Fitting an antibody to a glutaredoxin family protein

The site on this glutaredoxin family protein from Eubacteriales poses a mixed chemical problem. A helix presents greasy side chains among polar ones, while the loop beside it offers acidic groups and exposed backbone. A binder has to cover the former without burying the latter unpartnered. All structures and binding outcomes here are computed predictions, with no measurements behind them.

Target sequence: MNVILYTTHCPKCSVLEKKLNERNISFEERTDVNEMLNKGFDEVPVLDIDGKIMKFKEANAWVNEQ

Starting antibody Fv: VH: QVQLQESGPGLVKPSETLSLTCTVSGGPLISDLYYLGWIRQPPGKGLEWIGSIDHSEITYYNPSLKSRVTISVDTSKNQFSLKMNSMTAADTAVYYCARLDVLYSSEIGRITSYYIAYWGQGTLVTVSS VL: QSALTQPPSVSGAPGQRVAISCTGSSAYIGADNDVHWYQQLPRTAPKLLIYGNSKRPSGVPDRFSGSQSGTSASLVITGLQPEDEADYFCQSSDRSLKRWVFGTGTKVTVL

Computed backbone of the complex, before any changes:
Amino acid sequence: MNVILYTTHCPKCSVLEKKLNERNISFEERTDVNEMLNKGFDEVPVLDIDGKIMKFKEANAWVNEQ
Amino acid sequence: QVQLQESGPGLVKPSETLSLTCTVSGGPLISDLYYLGWIRQPPGKGLEWIGSIDHSEITYYNPSLKSRVTISVDTSKNQFSLKMNSMTAADTAVYYCARLDVLYSSEIGRITSYYIAYWGQGTLVTVSS
Amino acid sequence: QSALTQPPSVSGAPGQRVAISCTGSSAYIGADNDVHWYQQLPRTAPKLLIYGNSKRPSGVPDRFSGSQSGTSASLVITGLQPEDEADYFCQSSDRSLKRWVFGTGTKVTVL
Repeated sequence: MNVILYTTHCPKCSVLEKKLNERNISFEERTDVNEMLNKGFDEVPVLDIDGKIMKFKEANAWVNEQ
Repeated sequence: QVQLQESGPGLVKPSETLSLTCTVSGGPLISDLYYLGWIRQPPGKGLEWIGSIDHSEITYYNPSLKSRVTISVDTSKNQFSLKMNSMTAADTAVYYCARLDVLYSSEIGRITSYYIAYWGQGTLVTVSS
Repeated sequence: QSALTQPPSVSGAPGQRVAISCTGSSAYIGADNDVHWYQQLPRTAPKLLIYGNSKRPSGVPDRFSGSQSGTSASLVITGLQPEDEADYFCQSSDRSLKRWVFGTGTKVTVL
């Protein structure tokens, strides 16, 4: 399972970061705003699970089920 | 230094199509950090956004003009263009090309707004018989 | 109907303070939408003056300042000078629809 978190450490970002860590889910952090804009991510956090892109609401629901 | 320069005819007959080109120098034409746009100003009047195009060539148009407007990009010439059909006297204006930059907030974690970082010099287009 | 409304004109003597309002709906001015300002000197293209409500690009004197509160924004010129005689436009955008809107414009006259 390849997990990538796009984050600026904003409040919602920190919520997902905490939940991922609590569940011992390994993830790669991407913090480059230009990369985010290039991928069309107007807002973070964004979670990428094996190529499936999830905005905060969907990502939060996914991590809660883990 | 980024510069934008409009070129095209200064006179267009009623019902004909306006075609303008903007040449970009001092920077790349396409970037995920900004949009390219067209704005016009009738003599002695205010500014009206016509439309914009992003790095993926997706276009966004003023709803009042959308049926008549096409914006396109030519990366081989470092240019982008405006085509406006069915010109009337009401379309007489100075036409500006522009670069519209993104303002992003890391604290909020998103784009907060778009602003015009660079304007072309403007070209007067008169619609007259 | 313009989405952003400005007074048509304001005036002041050299050295005075003038303020230009820009008002709109919450779709265009609010906590999630910044206001930008442009100066247009006679017979020239507009130039960026203030962006992100209050930020000055390099080369813009600090006598120009901007602010935003509620559904209103303000451009303030202190120490008014003859070269400040120009048209001033506010601008915002609808982030979701990717639309740009300009204010109605304000002519500043230096007496």

Binder residues are marked HC (heavy chain) or LC (light chain) and numbered sequentially along each chain; unmarked residues belong to the target. At the start, HC CDR1 meets the helix at Asn34, Leu37 and Asn38. HC CDR3 reaches from Thr8 across Val33 and Leu37 to the loop of Asp42, Glu43 and Val44, and LC Lys98 forms a salt bridge with Asp42. Each step is compared with the current lead, initially this Fv.

1. If we introduce HC G109R+R110K, should we expect the binder to improve? No, expect a decline. In CDR3, HC Gly109 makes a backbone-to-backbone hydrogen bond with Val44, and HC Arg110 rests against Glu43. The variant has no reliable pose, so its contacts are unknown. A long arginine may crowd the backbone pairing, but the two mutations cannot be judged separately here.

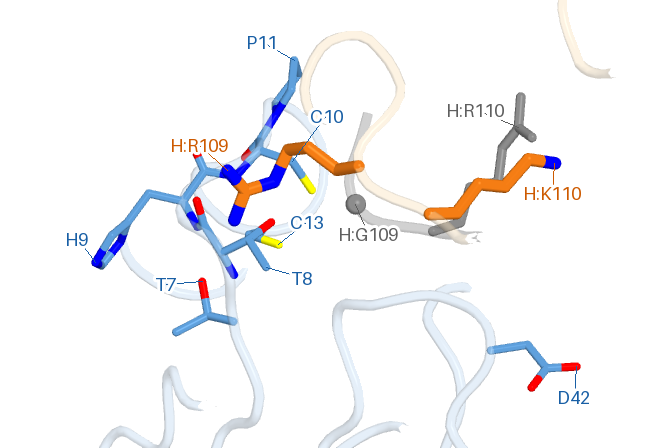
HC G109R+R110K overlaid on the earlier pose near Thr8, Cys10, Pro11 and Asp42, with old side chains gray, new ones orange and target residues blue. Here and below, any dashes link polar atoms that lie close in one sampled model; only those that persist from model to model count as bonds in the text.

2. If HC L33F+LC A31P were the only difference from the current lead, would binding remain the same? No, it is predicted to increase, and both mutations are carried forward. In CDR1, HC Leu33 touches Asn34, whereas phenylalanine lies against Leu37 and Asn38, plausibly giving the helix a broader nonpolar cover. LC position 31, in its own CDR1, makes no steady contact as alanine or proline. This step alone cannot divide the credit.

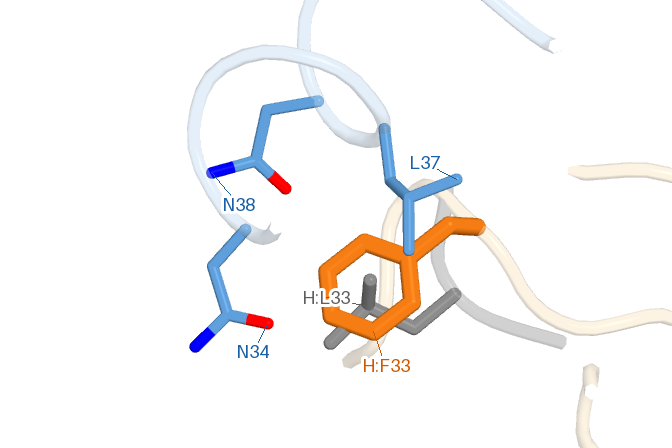
HC L33F beside Asn34, Leu37 and Asn38, with the old binder overlaid on the new pose.

3. What is the expected affinity change for the HC G109E variant? A large decrease. The glycine's hydrogen bond to Val44 gives way to a model with no dependable pose. Glycine lets a loop bend sharply and approach another backbone closely, and glutamate may hinder both.

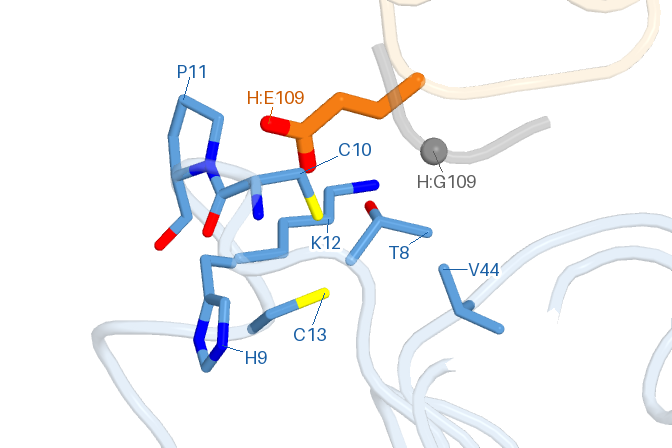
HC G109E overlaid on the earlier pose near Cys10, Pro11, Cys13 and Val44.

4. Can I order HC G109S without worrying about losing binding? No, predicted binding drops sharply. Again, no trustworthy pose replaces the one that pairs with Val44. Since even small, neutral serine fares so poorly, the likely problem is having any side chain here, whatever its charge.

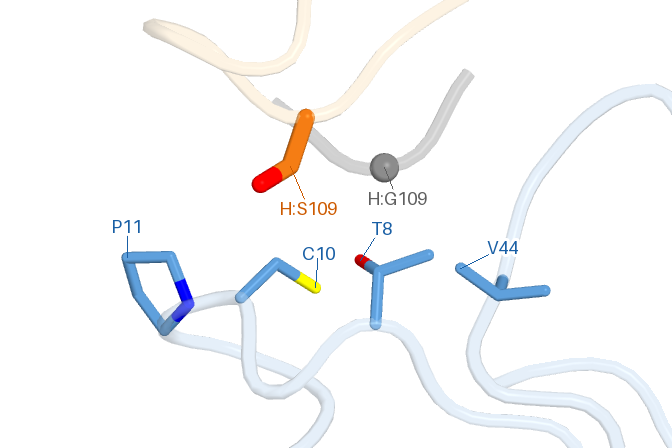
HC G109S overlaid on the earlier pose near Thr8, Cys10, Pro11 and Val44.

5. So if I introduce HC R110K, does binding go down? Yes, it drops in the prediction. Lysine keeps the positive charge and lies against Glu43 just as arginine does, so the contacts do not explain the loss. Arginine's broad, flat guanidinium group may suit this acidic surface better.

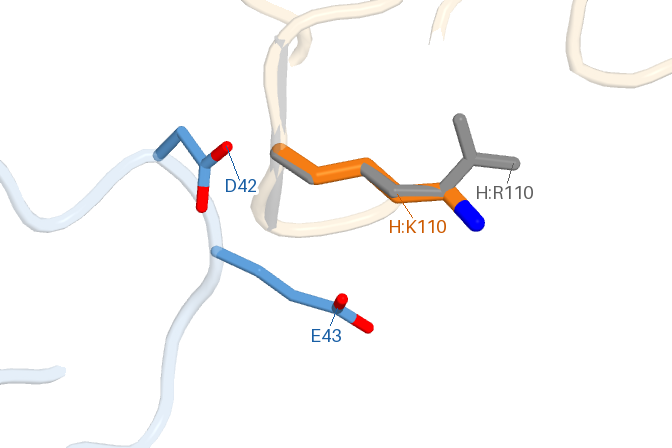
HC R110K beside Asp42 and Glu43.

6. If we introduce HC Y104S, should we expect an improvement? No, expect a steep decline. HC Tyr104, in CDR3, covers Val33 and Leu37, and the serine variant yields no convincing pose. Removing the ring probably leaves this hydrophobic patch on the helix without a partner.

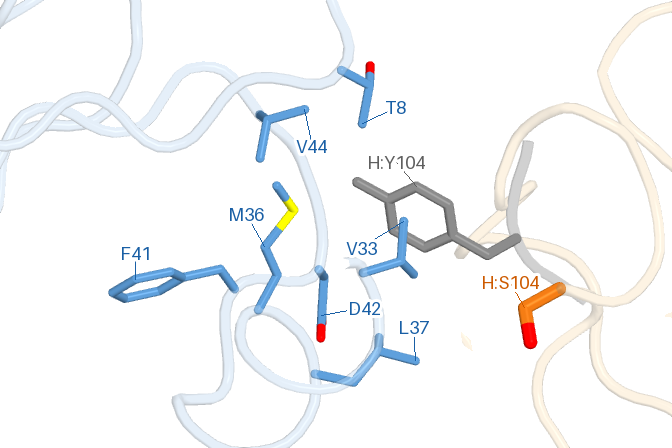
HC Y104S overlaid on the earlier pose near Val33, Met36 and Leu37.

7. If LC W100S were the only change, would binding remain the same? No, the computed binding increases, and this variant becomes the current lead. Neither tryptophan nor serine at this LC CDR3 position touches the target consistently, so contacts offer no explanation. An indirect effect on how neighboring loops sit is possible.

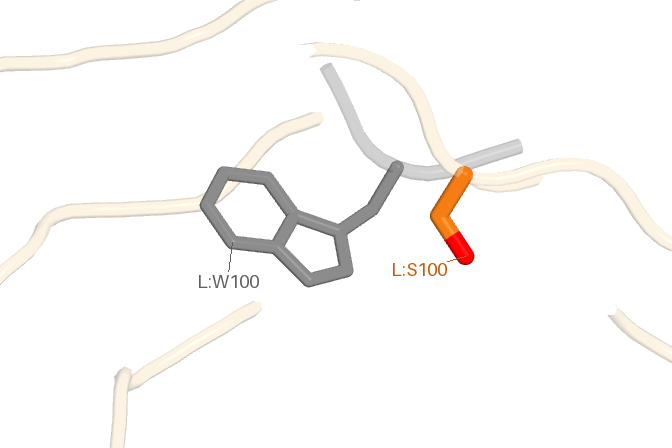
LC W100S, with no target residue close enough to be drawn.

8. What affinity change is expected for HC D32G? A large increase, and the mutation is kept. In CDR1, HC Asp32 sits against Leu37 and Asn38, while glycine only grazes Leu37. Meanwhile HC His55, in CDR2, gains contact with Gly40 and Asp42 and forms a hydrogen bond with Asp42. Removing the side chain seems to let the binder settle so that CDR2 can reach the target's loop.

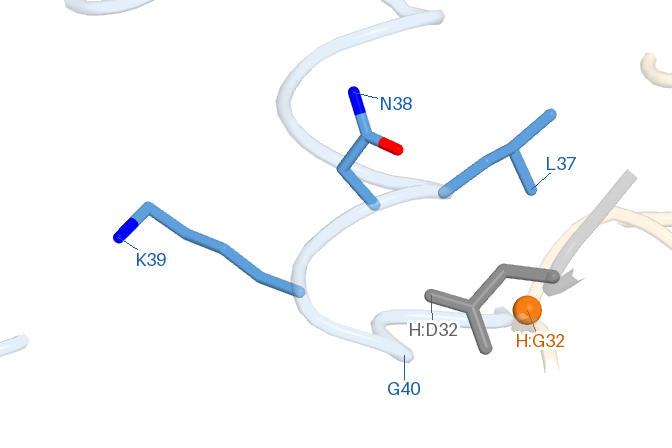
HC D32G beside Leu37, Asn38, Lys39 and Gly40.

9. Can I order HC S106E without risking binding? Yes, modelled binding holds about steady, and the current lead keeps its serine. Both residues at this CDR3 position touch Thr8 and hydrogen-bond to it through their own backbone, which may be why the swap is tolerated. Glutamate also reaches Val33, to no clear benefit.

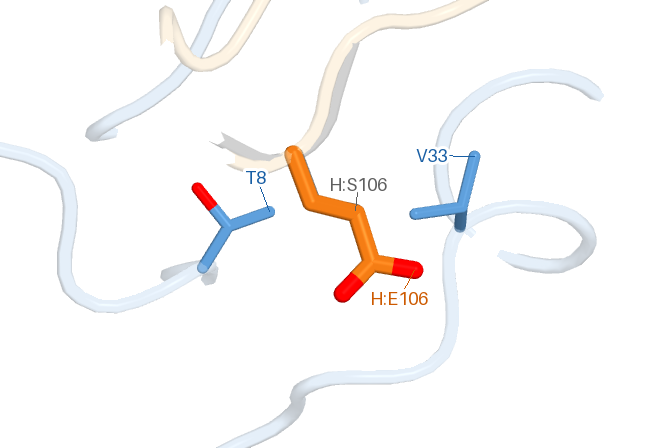
HC S106E beside Thr8 and Val33.

10. So if I introduce HC Y104W, does binding go down? No, it is predicted to stay about level, and tyrosine is retained. Tryptophan still covers Val33 and Leu37 and spreads onto Thr8, Met36, Asp42, Glu43 and Val44. However, HC His55 loses its hold on Asp42 and hydrogen-bonds to the Gly40 backbone instead. The wider coverage and the lost contacts may roughly cancel.

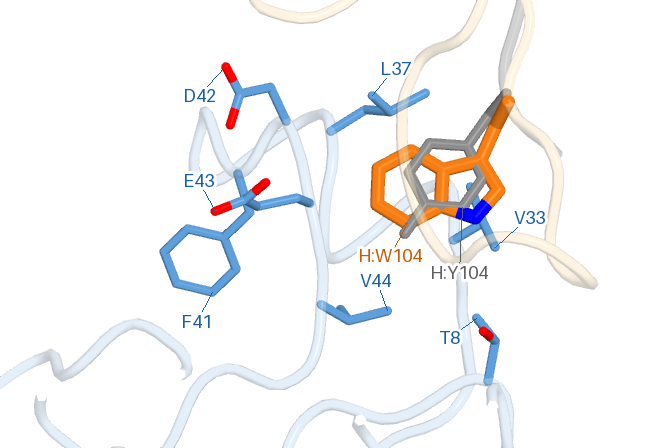
HC Y104W among Thr8, Val33, Leu37, Asp42, Glu43 and Val44.

11. With HC F33T+Y104N, should we expect the binder to improve? No, expect a severe decline. In the current lead, HC Phe33 spans Asn34, Leu37 and Asn38, and HC Tyr104 covers Val33 and Leu37. With both rings replaced by small polar groups, no reliable pose emerges. The helix probably loses much of its hydrophobic cover, though each mutation's share is unknown.

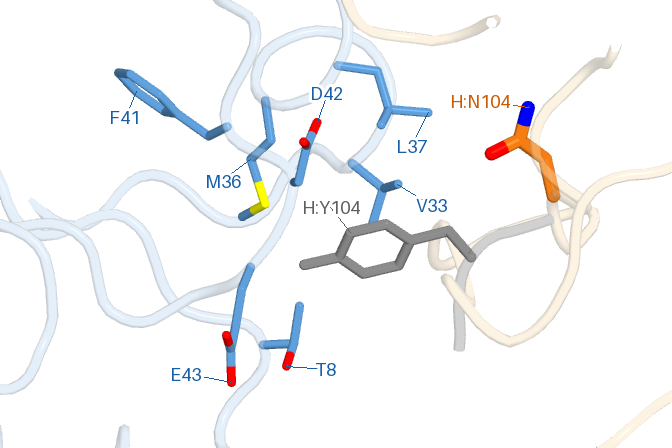
HC Y104N overlaid on the earlier pose near Val33, Met36 and Leu37.

12. If HC S106R+R110P were the only difference, would binding remain the same? No, it is predicted to fall greatly. HC Ser106 holds Thr8 and HC Arg110 meets Glu43, but the variant's placement is too uncertain to show new contacts. Proline might distort the backbone between HC Gly109 and HC Ile111, which pair with Val44 and Asp42. The incoming arginine could also be responsible.

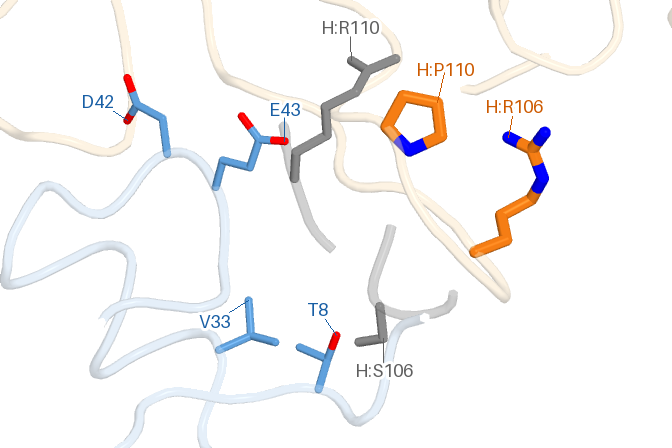
HC S106R+R110P overlaid on the earlier pose near Thr8, Val33, Asp42 and Glu43.

13. What is the expected affinity change for HC G32L? A large decrease. Leucine presses on Leu37 and Asn38, where glycine just brushes Leu37, and HC His55 loses Gly40 and Asp42, hydrogen bond included. Like the original aspartate, leucine appears to act as a spacer that holds CDR2 away.

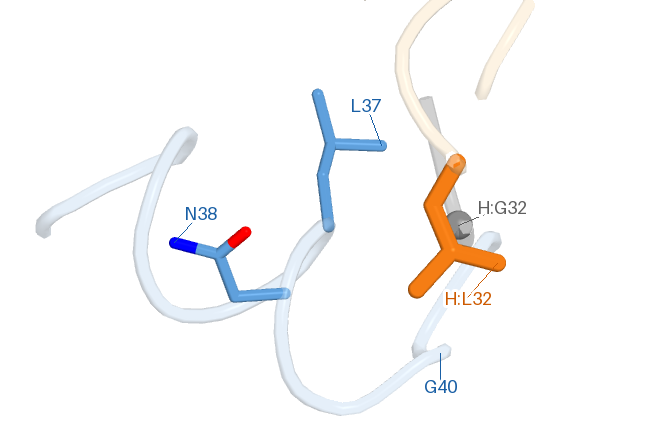
HC G32L beside Leu37, Asn38 and Gly40.

14. Can I order HC F33L without losing binding? No, the computed binding drops. Leucine keeps Asn34 and Leu37 but gives up Asn38. HC Tyr104 picks up Thr8, while HC His55 loses Gly40 and Asp42. This isolated reversal supports phenylalanine's contribution in step 2, and suggests that its ring helps set the binder's angle.

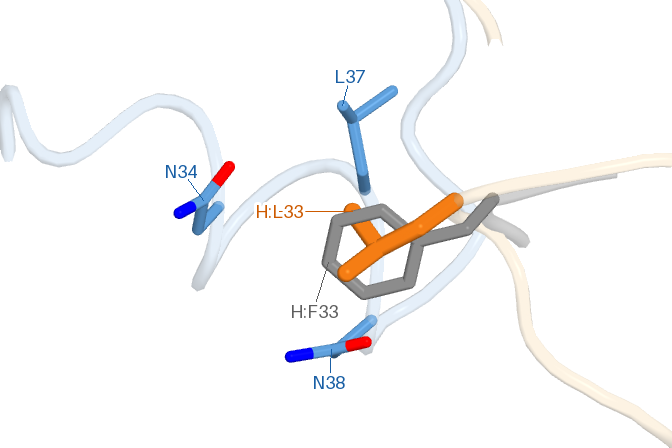
HC F33L beside Asn34, Leu37 and Asn38.

15. So if I introduce HC G32F, does binding go down? Yes, it is predicted to drop. Phenylalanine replaces glycine's light touch on Leu37 with packing against Leu37, Asn38 and Gly40, and HC His55 again loses Gly40 and Asp42. The penalty is milder than with leucine, perhaps because the ring's own packing partly compensates.

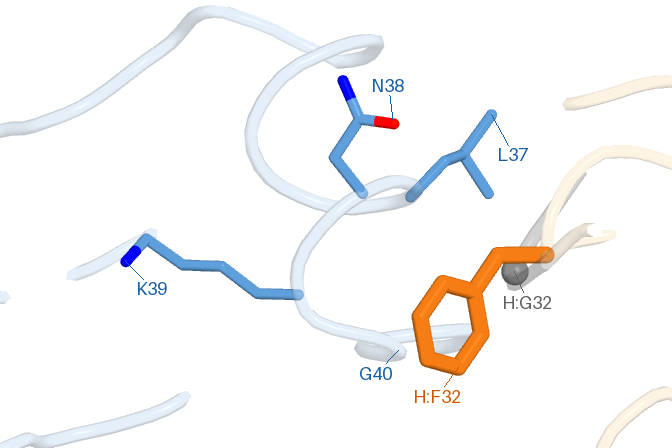
HC G32F beside Leu37, Asn38, Lys39 and Gly40.

The best design overall comes from step 8 and carries HC D32G+L33F and LC A31P+W100S. It has a confidently modelled interface and is predicted to bind far better than the starting Fv.

Final sequence: VH: QVQLQESGPGLVKPSETLSLTCTVSGGPLISGFYYLGWIRQPPGKGLEWIGSIDHSEITYYNPSLKSRVTISVDTSKNQFSLKMNSMTAADTAVYYCARLDVLYSSEIGRITSYYIAYWGQGTLVTVSS VL: QSALTQPPSVSGAPGQRVAISCTGSSAYIGPDNDVHWYQQLPRTAPKLLIYGNSKRPSGVPDRFSGSQSGTSASLVITGLQPEDEADYFCQSSDRSLKRSVFGTGTKVTVL

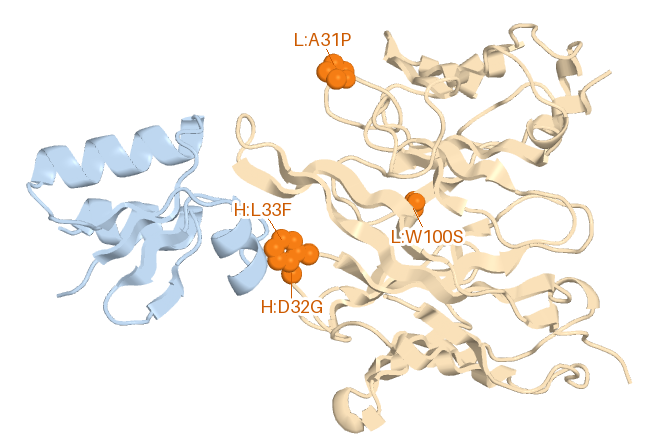
The whole final complex, with the target pale blue, the binder pale orange and side chains that differ from the start as orange spheres.

What does this target want from a binder? On the helix, the predictions favor aromatic cover: phenylalanine at HC 33 over Asn34, Leu37 and Asn38, and tyrosine or tryptophan at HC 104 over Val33 and Leu37. HC Val102 and HC Ile111 complete the packing around Leu37. Along the acidic loop, they favor backbone pairing from HC Gly109 to Val44 and HC Ile111 to Asp42, with arginine at HC 110 against Glu43. Glycine at HC 32 appears to leave room for HC His55 to meet Gly40 and Asp42. HC 106 holds Thr8 through its backbone and accepts serine or glutamate. On the light chain, serine is favored over tryptophan at LC 100, for no visible reason.

The predictions argue against side chains at HC 32 or HC 109, small polar residues at HC 104, leucine at HC 33, lysine at HC 110 and the HC S106R+R110P pair. HC Asp54 remains close to the like-charged Asp42, a possible repulsion that no step tests. Extra contacts alone are a poor guide here, since a residue that touches more of the target can cost another loop its grip.